Designing a minibinder for a Bacteroides Knr4/Smi1-like protein

A surface that mixes acidic side chains with aromatic rings poses a chemical problem: a binder must cover the rings without stripping water from the charges and leaving them unpaired. Here that surface belongs to a Knr4/Smi1-like domain-containing protein from Bacteroides, and the binder has 79 residues. However plausible they look, all structures and binding effects below are computed, not measured.

Target sequence: MTYKDFASRAMQQDKRNIFSASDKMPDRVPQSLCAFYKECNPVDVEINTEKYGVIRFYGIDELYRLCEEYYFYPKNVFIFATCNGDPFFMGEDNQIYTSLESEYRPEKVADNFTVFLESCFV

Starting binder: MVLILRKTRDNRLTVTKKFRGLDGEEVTLTVSVPAESLNTDVSSLLAGLRDFLVEKYPAEELDVRVRPDSLIIPVRERQ

Here is the predicted structure of the unmutated complex.
Amino acid sequence: MTYKDFASRAMQQDKRNIFSASDKMPDRVPQSLCAFYKECNPVDVEINTEKYGVIRFYGIDELYRLCEEYYFYPKNVFIFATCNGDPFFMGEDNQIYTSLESEYRPEKVADNFTVFLESCFV
Amino acid sequence: MVLILRKTRDNRLTVTKKFRGLDGEEVTLTVSVPAESLNTDVSSLLAGLRDFLVEKYPAEELDVRVRPDSLIIPVRERQ
Repeated sequence: MTYKDFASRAMQQDKRNIFSASDKMPDRVPQSLCAFYKECNPVDVEINTEKYGVIRFYGIDELYRLCEEYYFYPKNVFIFATCNGDPFFMGEDNQIYTSLESEYRPEKVADNFTVFLESCFV
Repeated sequence: MVLILRKTRDNRLTVTKKFRGLDGEEVTLTVSVPAESLNTDVSSLLAGLRDFLVEKYPAEELDVRVRPDSLIIPVRERQ
């Protein structure tokens, strides 16, 4: 699944989902995710998933604020989405994790970001 | 415990939290309030949360941080 395929599937599910290309790239964005935000920056995106529930994806202008809200999490993870307050984040190993909103207890959910995106539509 | 009520596309602040209660039961806390509560009625929400949590959780004090699209509620626990 390409990033454009993901965005297309999201917009087909709900036409309120909006993505845009972005020329800006905050320093905190992992190198492996730069293409995602450049091509398909989430502007207003909520995806109803069978596996997790409703996941909100955050755009590059929201990432710093999102990180600050989970101030009790380690600083070396990259939080990019939430479901019922529980964050989804990329570790330094480029794997995708989730944890409880109130407590850092990481659980691996995908080997990489693309696999995670595919899992949103299974 | 830190509760984060986040604004949804449907203009509500929501959280669903599961935890082990004082009686050993699994407790599910669901909060859904109008997003206007960020500006007008945080005290009422906190009072209701405190009343519920005193019975179910070792809560001593609730704090609050108000953000443009979220409400962050640290719950201080009894020792």

Each candidate is made from, and compared with, the best design so far. Swaps are always in the binder.

Candidate 1. Arginine 67 goes to phenylalanine in strand 5, and aspartate 69 to glutamate in a loop. Their original contacts are unknown, since the starting design cannot be reliably placed on the target. With both swaps, predicted binding is far better. Phe67 rests against target Glu68 and Glu69, while binder Glu69 forms a salt bridge with target Arg65, despite lying near target Glu62. Both swaps may contribute, and both are carried forward.

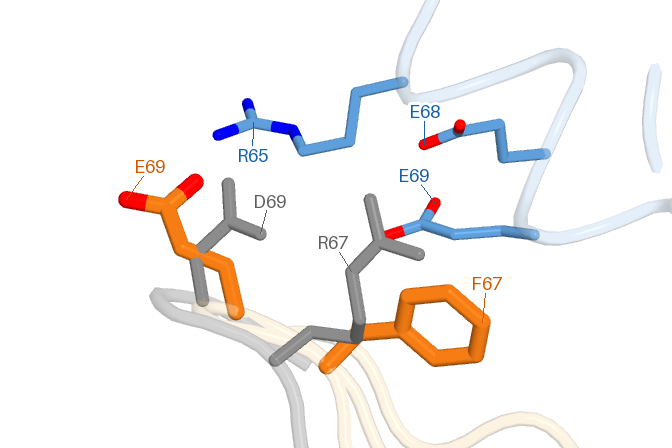
Arginine 67 to phenylalanine and aspartate 69 to glutamate, with old side chains gray, new ones orange, and target Arg65, Glu68 and Glu69 blue. These views use one predicted model apiece and draw its polar contacts as dashes; only those that persist from model to model count as bonds in the text.

Candidate 2. Phenylalanine 67, lying against target Glu68 and Glu69, goes to valine, and proline 74, grazing target Tyr71 from strand 6, to leucine. In this model, the binder appears far worse. Val67 reaches only target Glu69, Leu74 still just grazes the tyrosine, and binder Ile4 loses target Gly85 and Ser102. Some packing appears elsewhere, but perhaps too little to compensate.

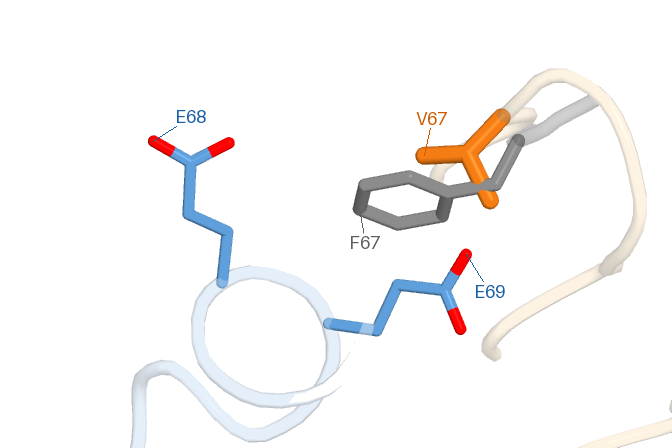
Phenylalanine 67 to valine, beside target Glu68 and Glu69.

Candidate 3. Arginine 9 goes to asparagine. This loop arginine forms salt bridges with target Asp14 and Glu46, and hydrogen bonds with target Asn17 and the backbone of Asp44 and Glu46. The swap seems to hurt predicted binding badly. No dependable binding position remains, probably because a short, neutral amide cannot span that acidic cluster.

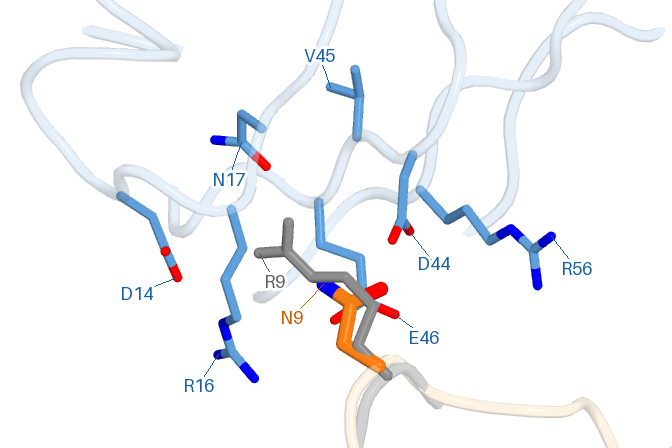
Arginine 9 to asparagine, among target Asp14, Asn17, Asp44 and Glu46.

Candidate 4. Arginine 9 to asparagine, at the same cluster, is paired with serine 70 to asparagine in strand 6, where the serine hydrogen-bonds to target Glu69. The computed verdict is strongly detrimental. The binder again cannot be placed with confidence. The swap at position 9 does that alone, so the effect of Asn70 is unknown.

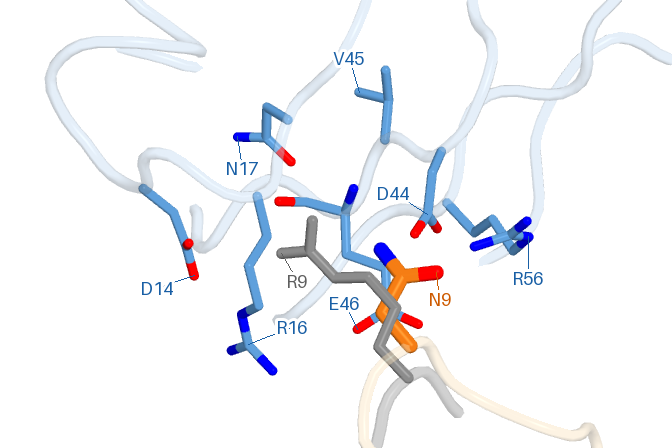
Arginine 9 to asparagine, overlaid on the earlier pose near target Asp14, Asp44 and Glu46.

Candidate 5. Aspartate 10, a loop residue salt-bridged to target Arg16, goes to asparagine, and arginine 65, touching target Tyr71 from strand 5, to tyrosine. Carrying these, the binder is expected to be much weaker. Neither new residue keeps a steady contact, and the interface rearranges, with binder Lys7 and Glu69 engaging target Arg56. Either loss could be responsible.

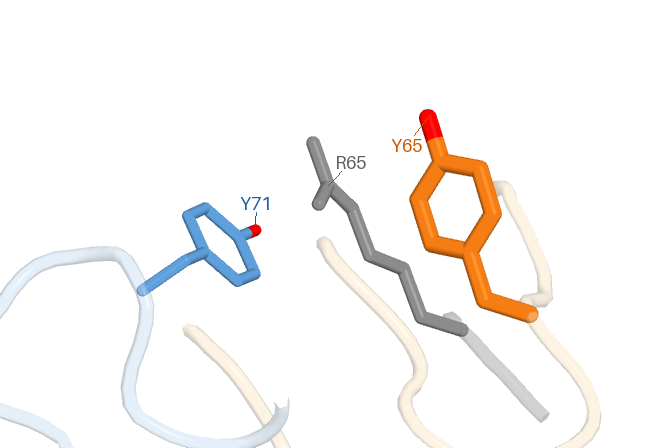
Arginine 65 to tyrosine, beside target Tyr71.

Candidate 6. Isoleucine 4, in strand 1 against target Tyr70, Gly85 and Ser102, goes to glutamate, and phenylalanine 67, against target Glu68 and Glu69, to leucine. If both are made, modelled binding is far poorer. No reliable complex emerges. Burying a carboxylate on an acidic surface is plausibly costly, though losing the ring may matter too.

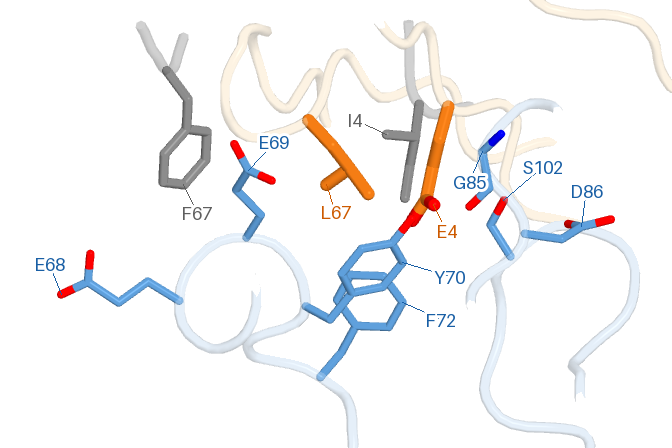
Isoleucine 4 to glutamate and phenylalanine 67 to leucine, overlaid on the earlier pose near target Glu68, Glu69, Tyr70 and Gly85.

Candidate 7. Arginine 6 goes to isoleucine, and arginine 9, at the acidic cluster, to glutamine. From strand 1, Arg6 pairs with target Glu69, hydrogen-bonds to target Tyr58 and touches target Thr82. In this model, the swaps leave binding far worse. The binder's placement becomes uncertain, presumably because two positive anchors disappear together.

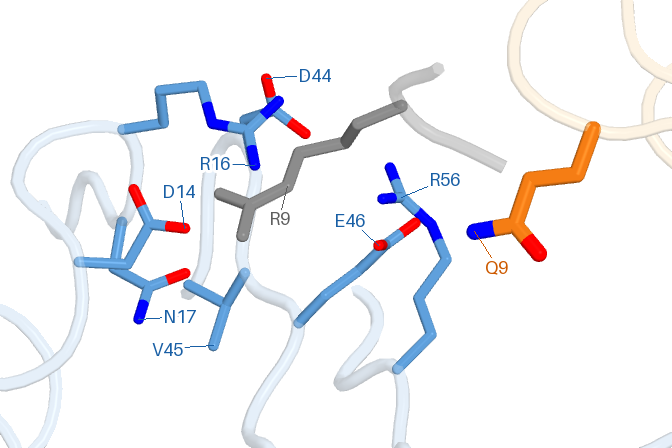
Arginine 9 to glutamine, overlaid on the earlier pose near target Asp14, Asn17 and Glu46.

Candidate 8. Valine 2 goes to serine in strand 1. The valine leans on target Phe72, and its backbone hydrogen-bonds to target Ser102. Predicted binding suffers greatly, and no convincing pose is found. Serine offers the same backbone, so the likely loss is valine's nonpolar surface or its preference for strands.

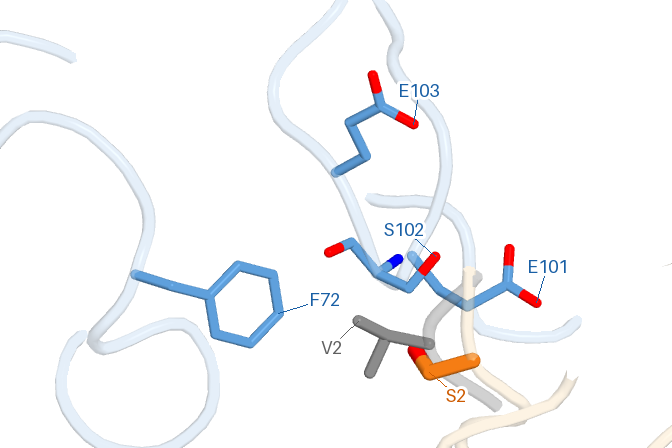
Valine 2 to serine, beside target Phe72, Glu101, Ser102 and Glu103.

Candidate 9. Isoleucine 72, which only brushes target Glu69, Tyr71 and Phe72 from strand 6, goes to serine. The prediction is severely detrimental, with no trustworthy arrangement of the two proteins. Such light contacts do not explain so large an effect; the isoleucine may support the binder's own fold.

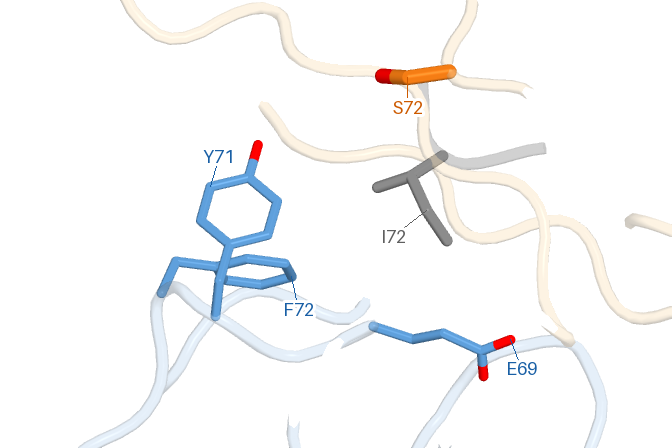
Isoleucine 72 to serine, overlaid on the earlier pose near target Glu69, Tyr71 and Phe72.

Candidate 10. Isoleucine 4, touching target Tyr70, Gly85 and Ser102, goes to valine. Carrying this swap, the binder is predicted to be stronger than the best design so far. Val4 keeps target Tyr70 and Gly85 but gives up Ser102, and binder Phe67 loses target Glu68. The contacts do not explain the gain, though a smaller branched side chain may fit more comfortably. Val4 is carried forward.

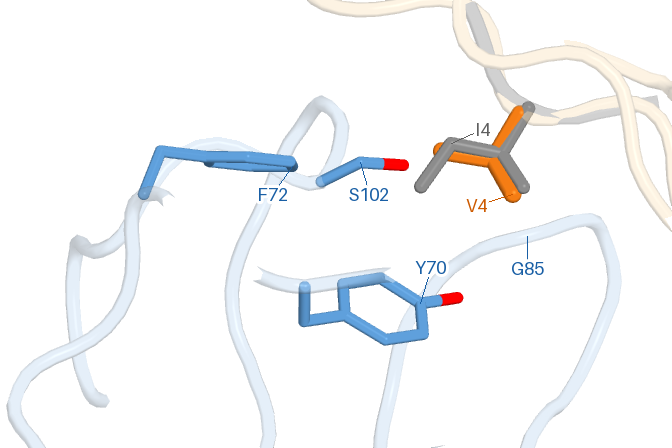
Isoleucine 4 to valine, among target Tyr70, Phe72, Gly85 and Ser102.

Candidate 11. Arginine 6, which engages target Tyr58, Glu69 and Thr82, goes to glutamate. If this swap is made, binding is expected to be far poorer. The binder has no well-defined position, consistent with attraction to target Glu69 turning into repulsion.

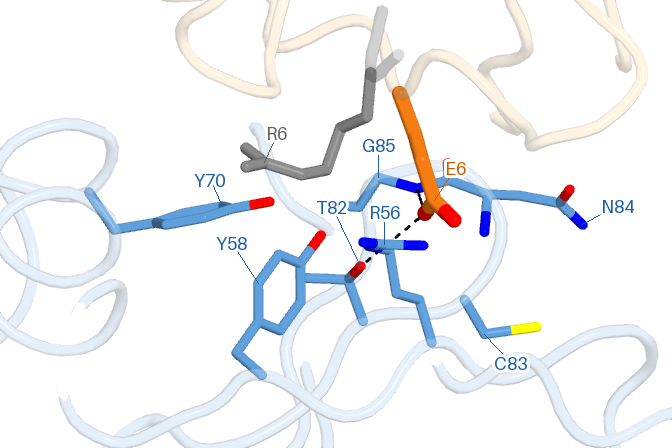
Arginine 6 to glutamate, near target Arg56, Tyr58, Tyr70 and Thr82.

Candidate 12. Arginine 9, bridging target Asp14 and Glu46, goes to histidine, as does serine 70, bonded to target Glu69. In this model, the binder appears much worse at binding. Its pose is unresolved. Histidine, shorter and mostly neutral, probably cannot stand in for arginine, although His70 may share the blame.

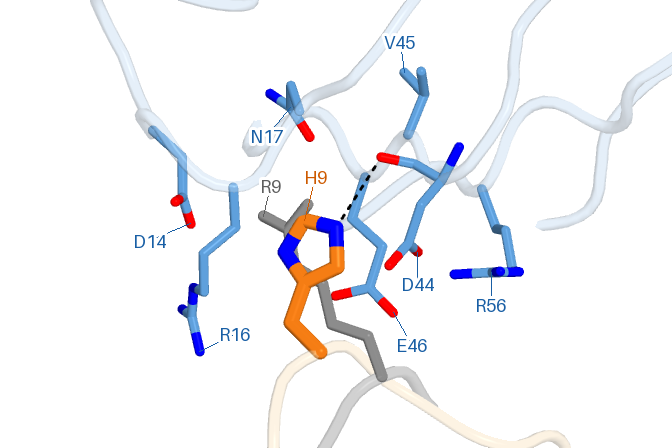
Arginine 9 to histidine, among target Asp14, Asn17, Asp44 and Glu46.

Candidate 13. Methionine 1, touching target Glu101 at the binder's tip, goes to alanine, and arginine 9, at the acidic cluster, to phenylalanine. The pair seems to hurt computed binding heavily. Ala1 retains a backbone hydrogen bond to target Glu103 but loses the packing. Phe9 fills the arginine's site without its salt bridges, suggesting that bulk alone is insufficient.

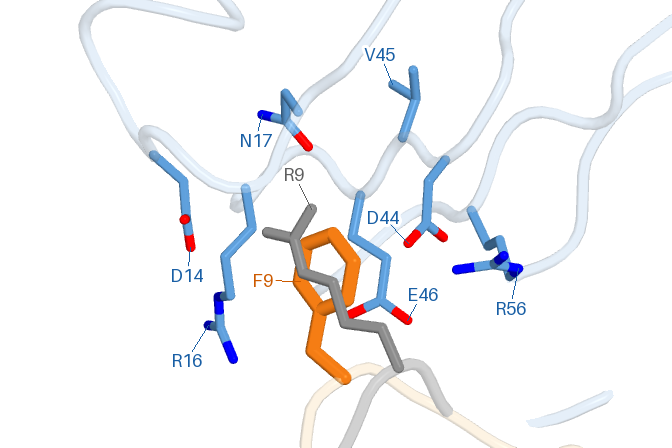
Arginine 9 to phenylalanine, among target Arg16, Asn17, Asp44, Val45 and Glu46.

Candidate 14. Glutamate 69, paired with target Arg65 and close to target Glu62, goes back to aspartate. The computed verdict is detrimental. Asp69 keeps the salt bridge and avoids the nearby like charge, so the contacts do not account for the decline. Glutamate's extra reach may allow better geometry.

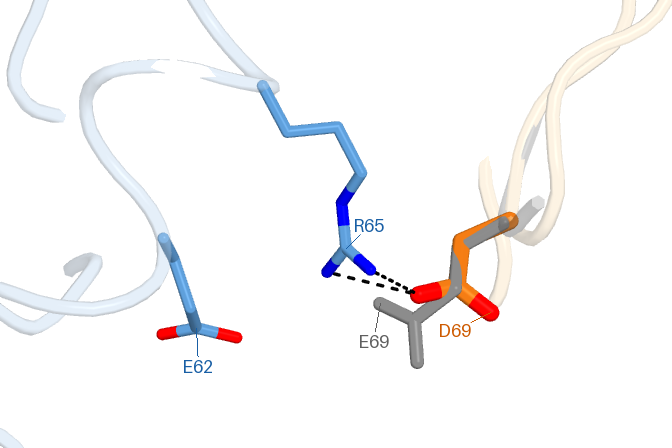
Glutamate 69 to aspartate, beside target Glu62 and Arg65.

Candidate 15. Arginine 9, the partner of target Asp14 and Glu46, goes to tyrosine. Carrying it, the binder is predicted to be far weaker. Tyr9 packs into the site and hydrogen-bonds to target Asn17 and nearby backbone, but the arginine's salt bridges vanish, as does the one between binder Asp10 and target Arg16. Hydrogen bonds apparently cannot replace the charge.

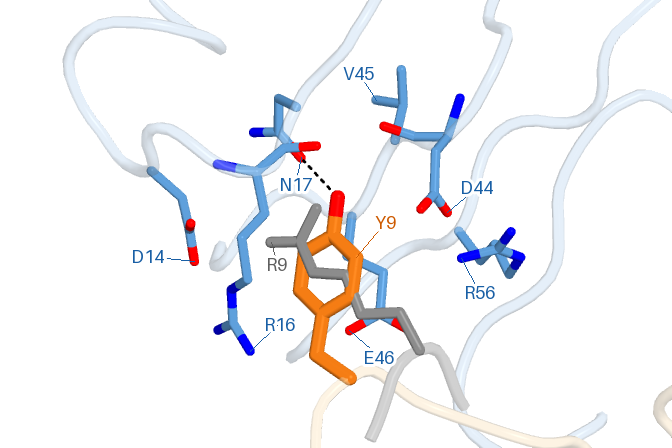
Arginine 9 to tyrosine, among target Asp14, Arg16, Asn17, Asp44 and Glu46.

Candidate 16. Valine 15, skimming target Asn84 from strand 2, goes to glutamine, and isoleucine 72, now resting on target Tyr71 and Phe72, to valine. If both are made, predicted binding is comparable. Gln15 hydrogen-bonds to target Asp86 and the Gly85 backbone, Val72 shifts to target Glu69, and the binder's first two residues lose backbone hydrogen bonds. Gains and losses may cancel, and neither swap is kept.

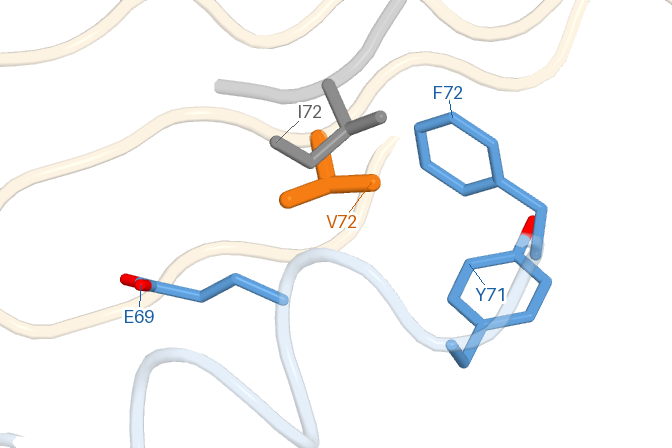
Isoleucine 72 to valine, beside target Glu69, Tyr71 and Phe72.

The best design overall is candidate 10, combining isoleucine 4 to valine, arginine 67 to phenylalanine and aspartate 69 to glutamate. It has a confidently modelled interface and is predicted to bind far better than the start.

Final binder: MVLVLRKTRDNRLTVTKKFRGLDGEEVTLTVSVPAESLNTDVSSLLAGLRDFLVEKYPAEELDVRVFPESLIIPVRERQ

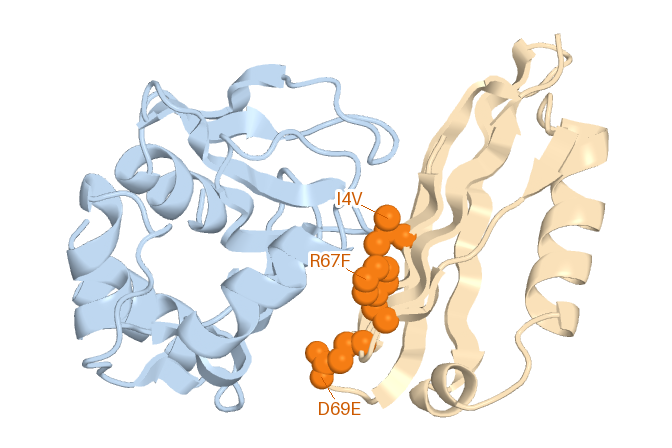
The whole final complex, with the target pale blue, the binder pale orange, and side chains that differ from the start as orange spheres.

For this target, the predictions favor arginine at binder positions 9 and 6, the first reaching target Asp14 and Glu46, the second target Glu69. Acidic residues suit places where the target offers an arginine: binder Asp10 meets target Arg16, and binder position 69 meets target Arg65, with glutamate preferred over aspartate.

They also favor nonpolar side chains along the target's Tyr70, Tyr71 and Phe72, supplied by binder Val2, Val4 and Ile72, with Phe67 nearby against target Glu69. Valine outperforms isoleucine at position 4, whereas the evidence for Phe67 and Asp10 comes only from paired swaps. The modelling argues against replacing either anchoring arginine, even with a ring that fills the space at position 9, against serine at positions 2 and 72, and, less certainly, against a negative charge at position 4.